# Reading an Interface Edit by Edit: A Minibinder on a MerR-Family Regulator

## The two chains

The target is a MerR-family DNA-binding transcriptional regulator from Pontibacillus, possibly shown here as a single domain. The binder is a 65-residue minibinder.

Target sequence: MEYYKIGEVAALFGVNPQTVRHWINGGKLECIRTPRGHRRFEKDYIDAILNGTNEAVKGTRYAILYLRTPTSTTEKEYEELERQLTTLSSWASKNGYSVQHVMKDKSSTLDGDRKGLKELEDVLNNVKEAFVIIENINIVTYFGYDYFEKWVELTGNHVVLMDSTRAPSCEVLHDLTEWLEMKT

Starting binder sequence: MSREEFERAMSAARELLEAAEIAARRREDGEGYDDEYFEGFSEEELEQLMDDINFFAWLLRRLMQ

A model of the two together, with the target as the first chain:
């Protein structure tokens, strides 16, 4: 039976030994002790966890939920954001996503300074291959969704629509080029 | 995105925002609608449209960086 030492386990998981101690004390990892009291971890046991963890990391798609209420009423705002959170979290879990962040915005930020999107921008600049999940295209904007998607892709990340069948809320204004042509 | 595309999109966004603001002011004053694009919009939808236009401009600036 081959064993890792606590420092080797910490290195394999990319953490410090104190974190491994917390896992042991919390019952998340098992170990034996040598006669001198040093912790030892069976290699097959740790490798099975790492193989499962590595496959989860490799096969797990990291998600960021973006929520936005189209309504300005305060009492319904909380209910709508909670509904979106519940719906998207459940959907993400069922579809193999691990939710790492949740960003929220209200319907109105007249200066174009949506706090949730600023937080999203900060996260997107620090991660790659994450998935921004939104309920439908109308959550972000009535038009210009392609520009939002392109912006996210430029950061090295992706957009996922839970409901990709939803049409734009305002079809006559879904394309600025079309609107301009009609003015002439 | 090209600079030409950016400039056209930004100009269009500014014109649409101005038209939406005029339409909103006319509704507040009790006047009729100013063109067919806004006839189907509620006041709430028009406010959200103006917010979306500002957000679109924010996106365009990001796409040019």
């Amino acid at each position: 039976m081959e064993y890792y030492k606590i420092g080797e386990v910490a290195a394999l998981f990319g953490v410090n030994p104190q974190t491994v101690r917390h896992w042991i004390n919390g019952g998340k990892l098992e170990c034996i002790r040598t006669p001198r009291g040093h912790r030892r971890f069976e290699k097959d046991y740790i490798d099975a966890i790492l193989n499962g963890t590595n496959e989860a990391v490799k096969g797990t798609r990291y998600a960021i939920l973006y929520l936005r209420t189209p309504t300005s009423t305060t009492e319904k705002e909380y209910e709508e954001l909670e509904r979106q959170l519940t719906t998207l979290s459940s959907w993400a879990s069922k579809n193999g996503y691990s939710v790492q962040h949740v960003m929220k915005d209200k319907s109105s930020t007249l200066d174009g300074d949506r706090k949730g999107l600023k937080e999203l921008e900060d996260v997107l600049n620090n991660v790659k291959e994450a998935f921004v999940i939104i309920e439908n295209i109308n959550i972000v904007t009535y038009f210009g969704y392609d520009y939002f998607e392109k912006w996210v892709e430029l950061t090295g990340n992706h957009v996922v629509l839970m409901d990709s069948t939803r049409a734009p809320s305002c079809e006559v204004l879904h394309d600025l080029t079309e609107w301009l042509e009609m003015k002439t | 995105m090209s600079r030409e595309e950016f400039e056209r999109a930004m100009s269009a966004a500014r014109e649409l925002l101005e038209a939406a603001e005029i339409a909103a002011r006319r509704r507040e004053d009790g006047e009729g609608y100013d063109d067919e694009y806004f006839e189907g919009f509620s006041e709430e939808e028009l406010e959200q449209l103006m917010d979306d236009i500002n957000f679109f401009a924010w996106l365009l600036r990001r796409l040019m960086q």

The structures and the outcomes here are both computed; no affinity has been measured.

## The site

The target's site mixes three kinds of surface. Tyr147, Phe148, Trp151, Leu176 and Trp179 offer broad nonpolar and aromatic contact. Arg68, Arg114 and Lys183 carry positive charge, while Glu121 carries negative charge. The loop from Ser107 to Asp111 is mostly polar.

The binder meets this site with two helices and the loop between them. Helix 1 runs along target residues Leu176 and Trp179. Helix 2 supplies most of the contacts, with acidic residues near the target's arginines and nonpolar ones near Tyr147 and Trp151. At each step, edits are made to the best design so far, called the parent. Try to guess each outcome before reading on.

## Helix 2 beside Tyr147 and Trp151

Step 1 combines Y37S, E44R, F55Y and L63F. In the parent, Tyr37 packs against target residues Trp179 and Met182, and Glu44 only grazes Pro70, Thr71 and Ser72. Phe55 lies against Arg114, Leu117, Val140 and Thr141, and Leu63 against Tyr147, Lys150 and Trp151. The set is predicted to weaken binding greatly, so the parent stays. The model offers no pose reliable enough to show new contacts, and four simultaneous edits leave the blame shared.

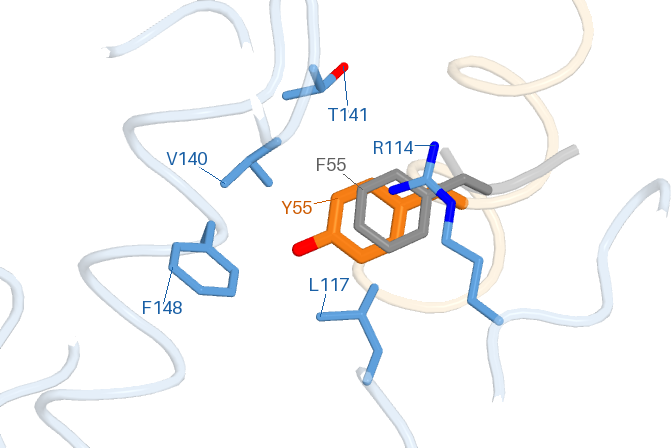
Close-up of F55Y near target residues Arg114, Leu117, Val140, Thr141 and Phe148, with the old side chain in gray, the new one in orange and the target in blue. Throughout, dashed lines are the polar contacts of just the one model drawn; the description keeps to bonds found in a majority of the models.

Step 2 is a single edit, L60V. Leu60 sits on helix 2 and packs against the target's Tyr147. Predicted affinity falls, and Leu60 is kept. The new pose is too uncertain to read, but valine is shorter and may cover the tyrosine less well.

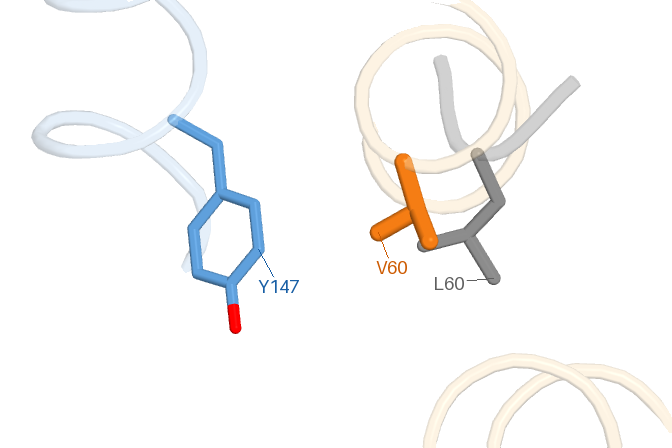
Close-up of L60V beside the target's Tyr147.

Step 3 tests L63F alone. Leu63 touches target residues Tyr147, Lys150 and Trp151 near the end of helix 2. The variant ranks lower than the parent, which again stays. Its contacts cannot be read with confidence; one possibility is that the larger phenylalanine ring fits poorly here.

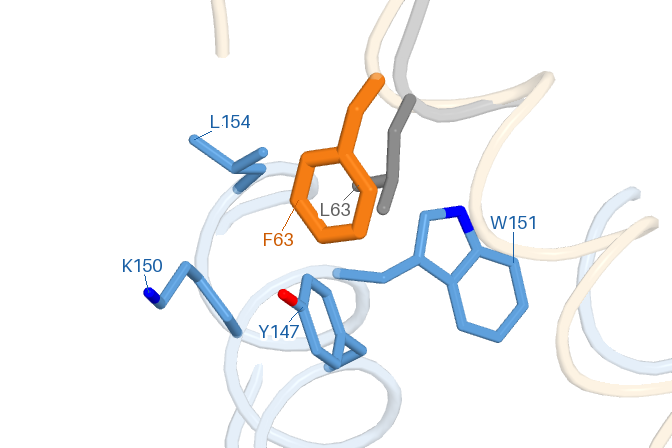
Close-up of L63F near target residues Tyr147, Lys150, Trp151 and Leu154.

## The connecting loop and the polar edge

Step 4 brings together M1E, Y37F, F38N and Q48D. Met1 brushes target residues Tyr147 and Lys150, Tyr37 packs on Trp179 and Met182, and Phe38 has no steady contact. Gln48 packs on Pro70 and Tyr142 and hydrogen-bonds to the backbone of Pro70. Together the edits are predicted to weaken binding, and none is carried forward. With no dependable pose and no single-edit test, the cause stays open.

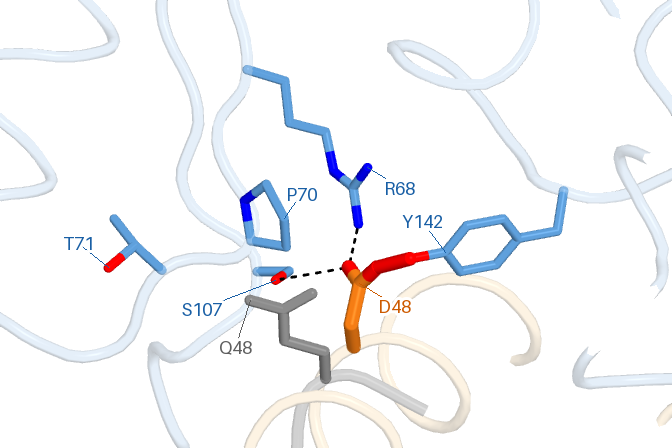
Close-up of Q48D near target residues Arg68, Pro70, Thr71, Ser107 and Tyr142.

Step 5 joins A19Y, D52E, I53K and L63R. Ala19 packs on the target's Trp179, Ile53 on Phe143, and Leu63 on Tyr147, Lys150 and Trp151. Asp52 forms salt bridges with Arg68 and Arg114, packs on Thr141 and Tyr142, and hydrogen-bonds to the backbone of Tyr142. Predicted affinity falls, so the parent is unchanged. New contacts are unresolved, though placing charge at two nonpolar positions, 53 and 63, may be part of the cost.

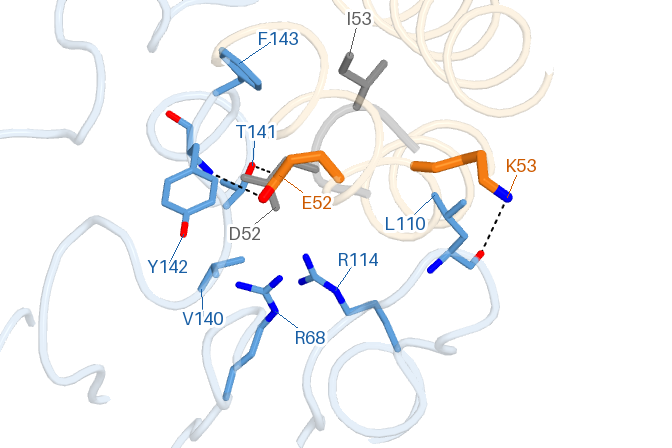
Close-up of D52E and I53K near target residues Arg68, Leu110, Arg114, Val140, Thr141, Tyr142 and Phe143.

## The middle of helix 2

Step 6 returns to position 55 with F55I alone. Phe55 packs against the target's Arg114, Leu117, Val140 and Thr141. This edit is predicted to strengthen binding, and Ile55 enters the parent. It keeps all four contacts and adds Arg68. Asp52 loses its salt bridge with Arg114, while its backbone gains a hydrogen bond to Thr141. A smaller, aliphatic side chain probably suits this spot better than a large ring.

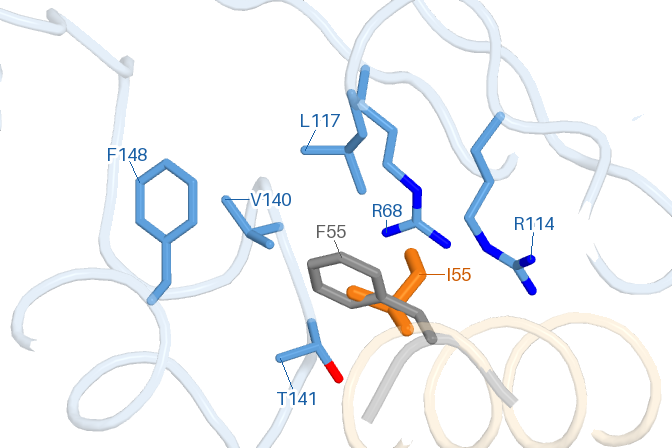
Close-up of F55I near target residues Arg68, Arg114, Leu117, Val140, Thr141 and Phe148.

Step 7 makes F6L, A19R and N54Y together. In this parent, Phe6 and Ala19 on helix 1 have no steady target contact, and Asn54 on helix 2 only skims Arg114. The trio ranks higher, and all three edits are carried forward. Leu6 now packs on the target's Tyr147, Arg19 just reaches Trp179, and Tyr54 packs on Thr109 and Arg114. Nearby, Met50 gains contact with Thr109, and Asp51 packs on Ser108 and hydrogen-bonds to its backbone. The larger tyrosine may help cover this loop, but the gain belongs to the set.

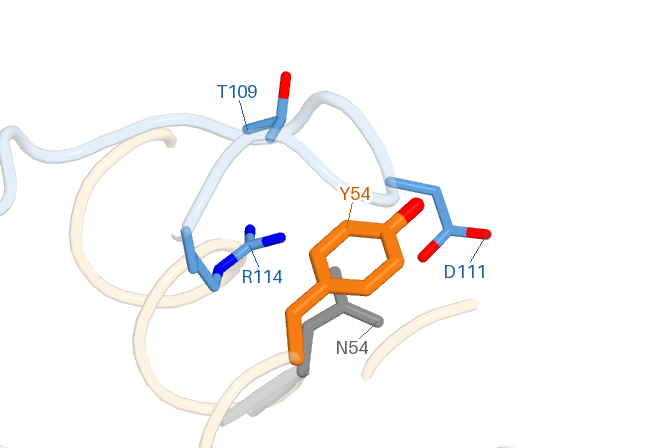
Close-up of N54Y near target residues Thr109, Asp111 and Arg114.

## The end of helix 2 and the loop side

Step 8 groups R8M, R62L and L63M. Arg8 packs on the target's Thr184 and hydrogen-bonds to its backbone. Arg62 pairs with Glu121 in a salt bridge and packs on Trp151, while Leu63 covers Tyr147, Lys150 and Trp151. Predicted affinity falls sharply, and the parent stands. No trustworthy pose shows what replaces these contacts. Removing the positive charge opposite Glu121 is a plausible contributor, not an isolated cause.

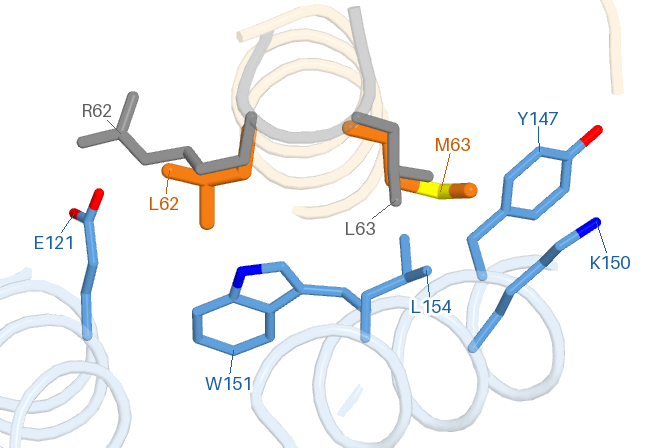
Close-up of R62L and L63M near target residues Glu121, Tyr147, Lys150, Trp151 and Leu154.

Step 9 applies E39W, E44L, L49S and I53V. Glu39 grazes the target's Val172, Glu44 grazes Thr71 and Ser72, and Leu49 lightly meets Phe143, Leu173 and Leu176. Ile53 packs properly on Phe143. The combination ranks lower and is dropped. Trp39 and Leu44 find no steady contact, Ser49 only skims Tyr142, and Val53 only skims Phe143. Hydrogen bonds from Gln48 to Ser107 and from Asp51 to the backbone of Ser108 also disappear. Smaller side chains at 49 and 53 may leave the nonpolar surface less well covered.

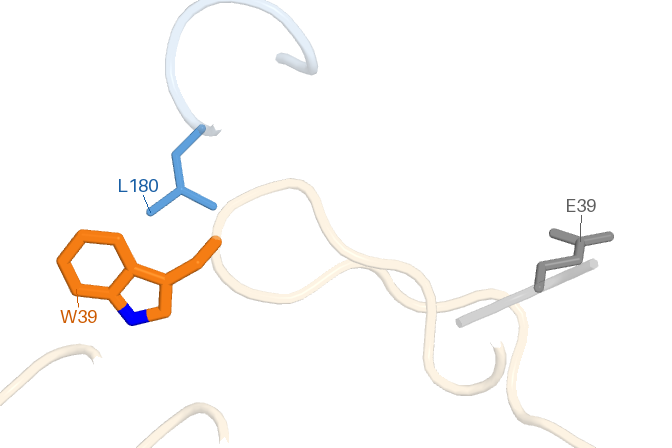
Close-up of E39W near the target's Leu180, with the old binder laid onto the new pose.

## Helix 1 and the surface around Trp179

Step 10 tries L16M alone. Leu16 packs on the target's Trp179. Predicted affinity is essentially unchanged, so the parent keeps leucine. Met16 touches both Leu176 and Trp179, and small gains appear at Met1, Arg8 and Glu47, while Gln48 loses its hydrogen bond to Ser107. Both side chains are nonpolar and similar in size, which fits the level result.

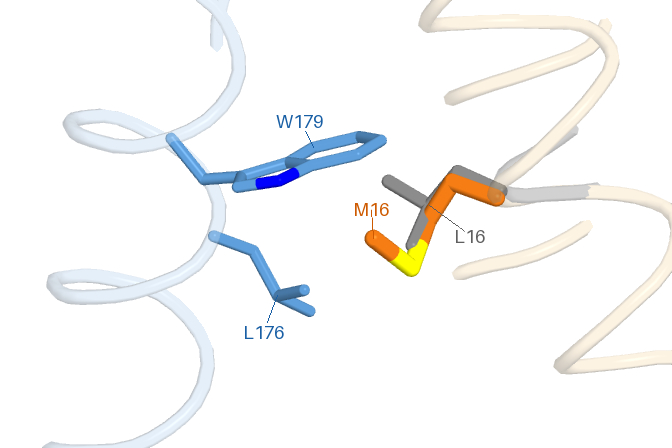
Close-up of L16M near target residues Leu176 and Trp179.

Step 11 pairs L16M with L49Y, M50I and L59V. Leu16 packs on the target's Trp179, Leu49 makes only light contacts, Met50 packs on Thr109, and Leu59 packs on Tyr147, Phe148 and Trp151. The group is predicted to strengthen binding, and all four edits join the parent. Tyr49 packs on Val172, Ile50 holds Thr109, and Val59 keeps Tyr147 and Phe148 but not Trp151. Met16 has no steady contact, and Glu15 loses its salt bridge with Lys183. Elsewhere, Glu5 gains a hydrogen bond to Tyr147. Since L16M alone changes little, the benefit probably depends on the other edits or on the combination.

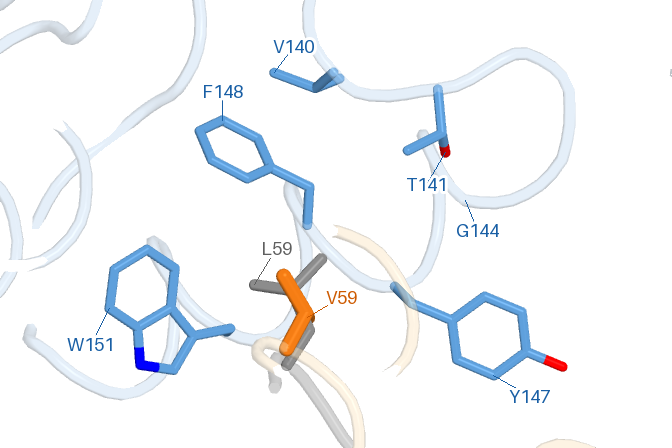
Close-up of L59V near target residues Val140, Thr141, Gly144, Tyr147, Phe148 and Trp151.

Step 12 introduces A12F, F41W and E47P. Ala12 packs on the target's Trp179, Phe41 on Val172, and Glu47 on Thr109. Predicted affinity drops by a wide margin, and the parent holds. Phe12 actually gains Asp175 and Leu176, but Trp41 shifts to Glu171, Pro47 only skims Ser107 and Thr109, and Tyr54 loses Leu110 and Asp111. Proline tends to disrupt helices, so E47P may matter, though nothing here isolates it.

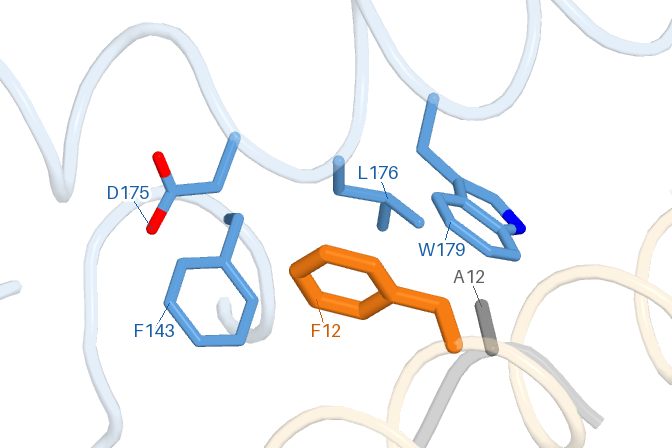
Close-up of A12F near target residues Phe143, Asp175, Leu176 and Trp179.

Step 13 reverses a charge with R14E on helix 1. Arg14 has no steady contact with the target. The variant nevertheless ranks lower, and Arg14 remains. Glu14 has no steady contact either. Farther away, Ile50 loses Thr109, and Tyr54 loses Thr109 and Leu110, while Ala9, Glu47 and Ile55 pick up new contacts. The contacts do not explain how position 14 causes this.

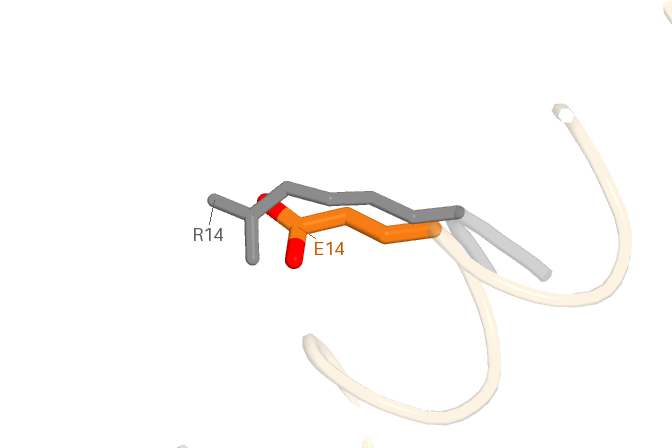
Close-up of R14E on helix 1, where no target residue is close enough to be drawn.

## Helix 2 between Phe143 and Arg68

Step 14 is F56V. Phe56 packs on target residues Phe143, Gly144 and Tyr147. This single edit is predicted to weaken binding greatly, so phenylalanine stays. Val56 keeps only Phe143, and contacts made by Glu5, Ile50 and Asp51 are lost as well. The smaller side chain probably leaves too much of this surface uncovered.

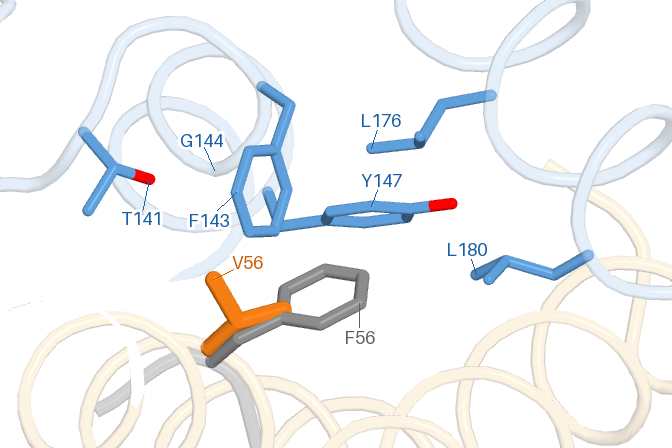
Close-up of F56V near target residues Thr141, Phe143, Gly144, Tyr147, Leu176 and Leu180.

Step 15 combines Y37F, Y49E and D52A. Tyr37 packs on the target's Asp175, and Tyr49 on Val172. Asp52 holds a salt bridge with Arg68 and packs on Thr141 and Phe143. The trio ranks far lower and is set aside. Phe37 moves to Val172 and Trp179, Glu49 to Glu171 and Leu173, and Ala52 keeps only Thr141. Losing the charge that faces Arg68 is a likely part of the cost, but the three edits are not separated.

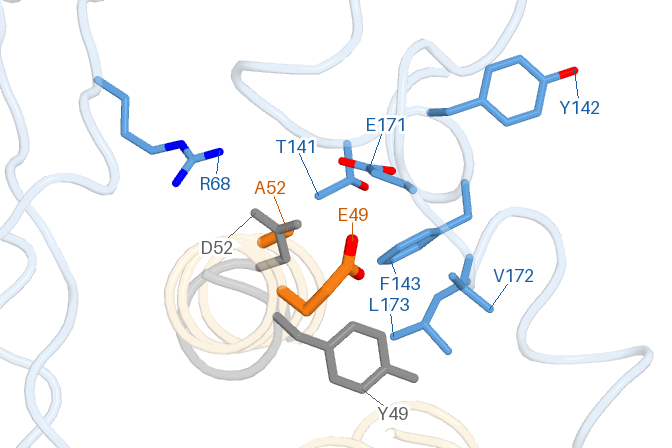
Close-up of Y49E and D52A near target residues Arg68, Thr141, Tyr142, Phe143, Glu171, Val172 and Leu173.

Step 16 makes D52T alone, replacing the same Arg68-bridging aspartate. Predicted affinity falls steeply, and Asp52 is retained. Thr52 still packs on the target's Thr141 and Phe143, but the salt bridge is gone, and Glu47, Ile50 and Asp51 lose contacts nearby. Because the packing survives, the missing negative charge is the likeliest reason.

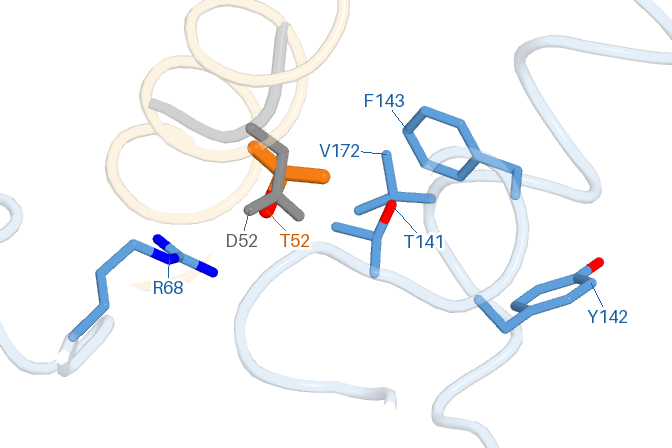
Close-up of D52T near target residues Arg68, Thr141, Tyr142, Phe143 and Val172.

## The finished design

The best design overall is the parent formed at step 11. It carries F6L, L16M, A19R, L49Y, M50I, N54Y, F55I and L59V, and ranks far higher than the start.

Final binder sequence: MSREELERAMSAAREMLERAEIAARRREDGEGYDDEYFEGFSEEELEQYIDDIYIFAWVLRRLMQ

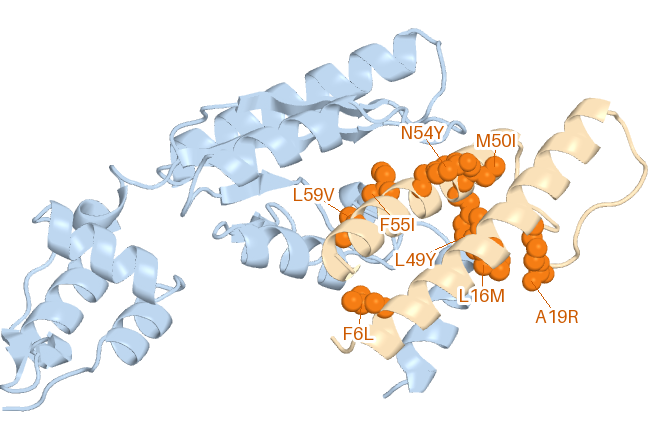
The whole final complex, with the target in pale blue, the binder in pale orange and the side chains that differ from the start as orange spheres.

## What this target wants from a binder

The predictions favor a helix 2 that is nonpolar where it faces Tyr147 and acidic where it faces Arg68. Leu60 and Phe56 each lose ground when valine replaces them alone. Leu63 is best kept: phenylalanine fails alone, and arginine and methionine fail within groups. At position 55, isoleucine is favored over phenylalanine.

Position 52 calls for aspartate. Threonine fails alone, while alanine and glutamate appear only in losing groups. Asp51 also bridges Arg68 and Arg114 in the final model, and Arg62 answers Glu121, although Arg62 is tested only in company.

Other lessons are softer. Tyr49, Ile50, Tyr54 and Val59 arrive in winning groups, so their separate worth is unknown. Tyr37 and Ile53 look worth keeping, since every group that changes them loses. On helix 1, leucine and methionine seem interchangeable at position 16 when tested alone, and Arg14 merits caution despite its lack of contact.

What to avoid, on these predictions, is trimming the nonpolar residues at 56 and 60, removing the acid at 52, or enlarging Leu63 to phenylalanine. Charge at 53 or 63 and proline at 47 are also doubtful, though each is seen only alongside other edits.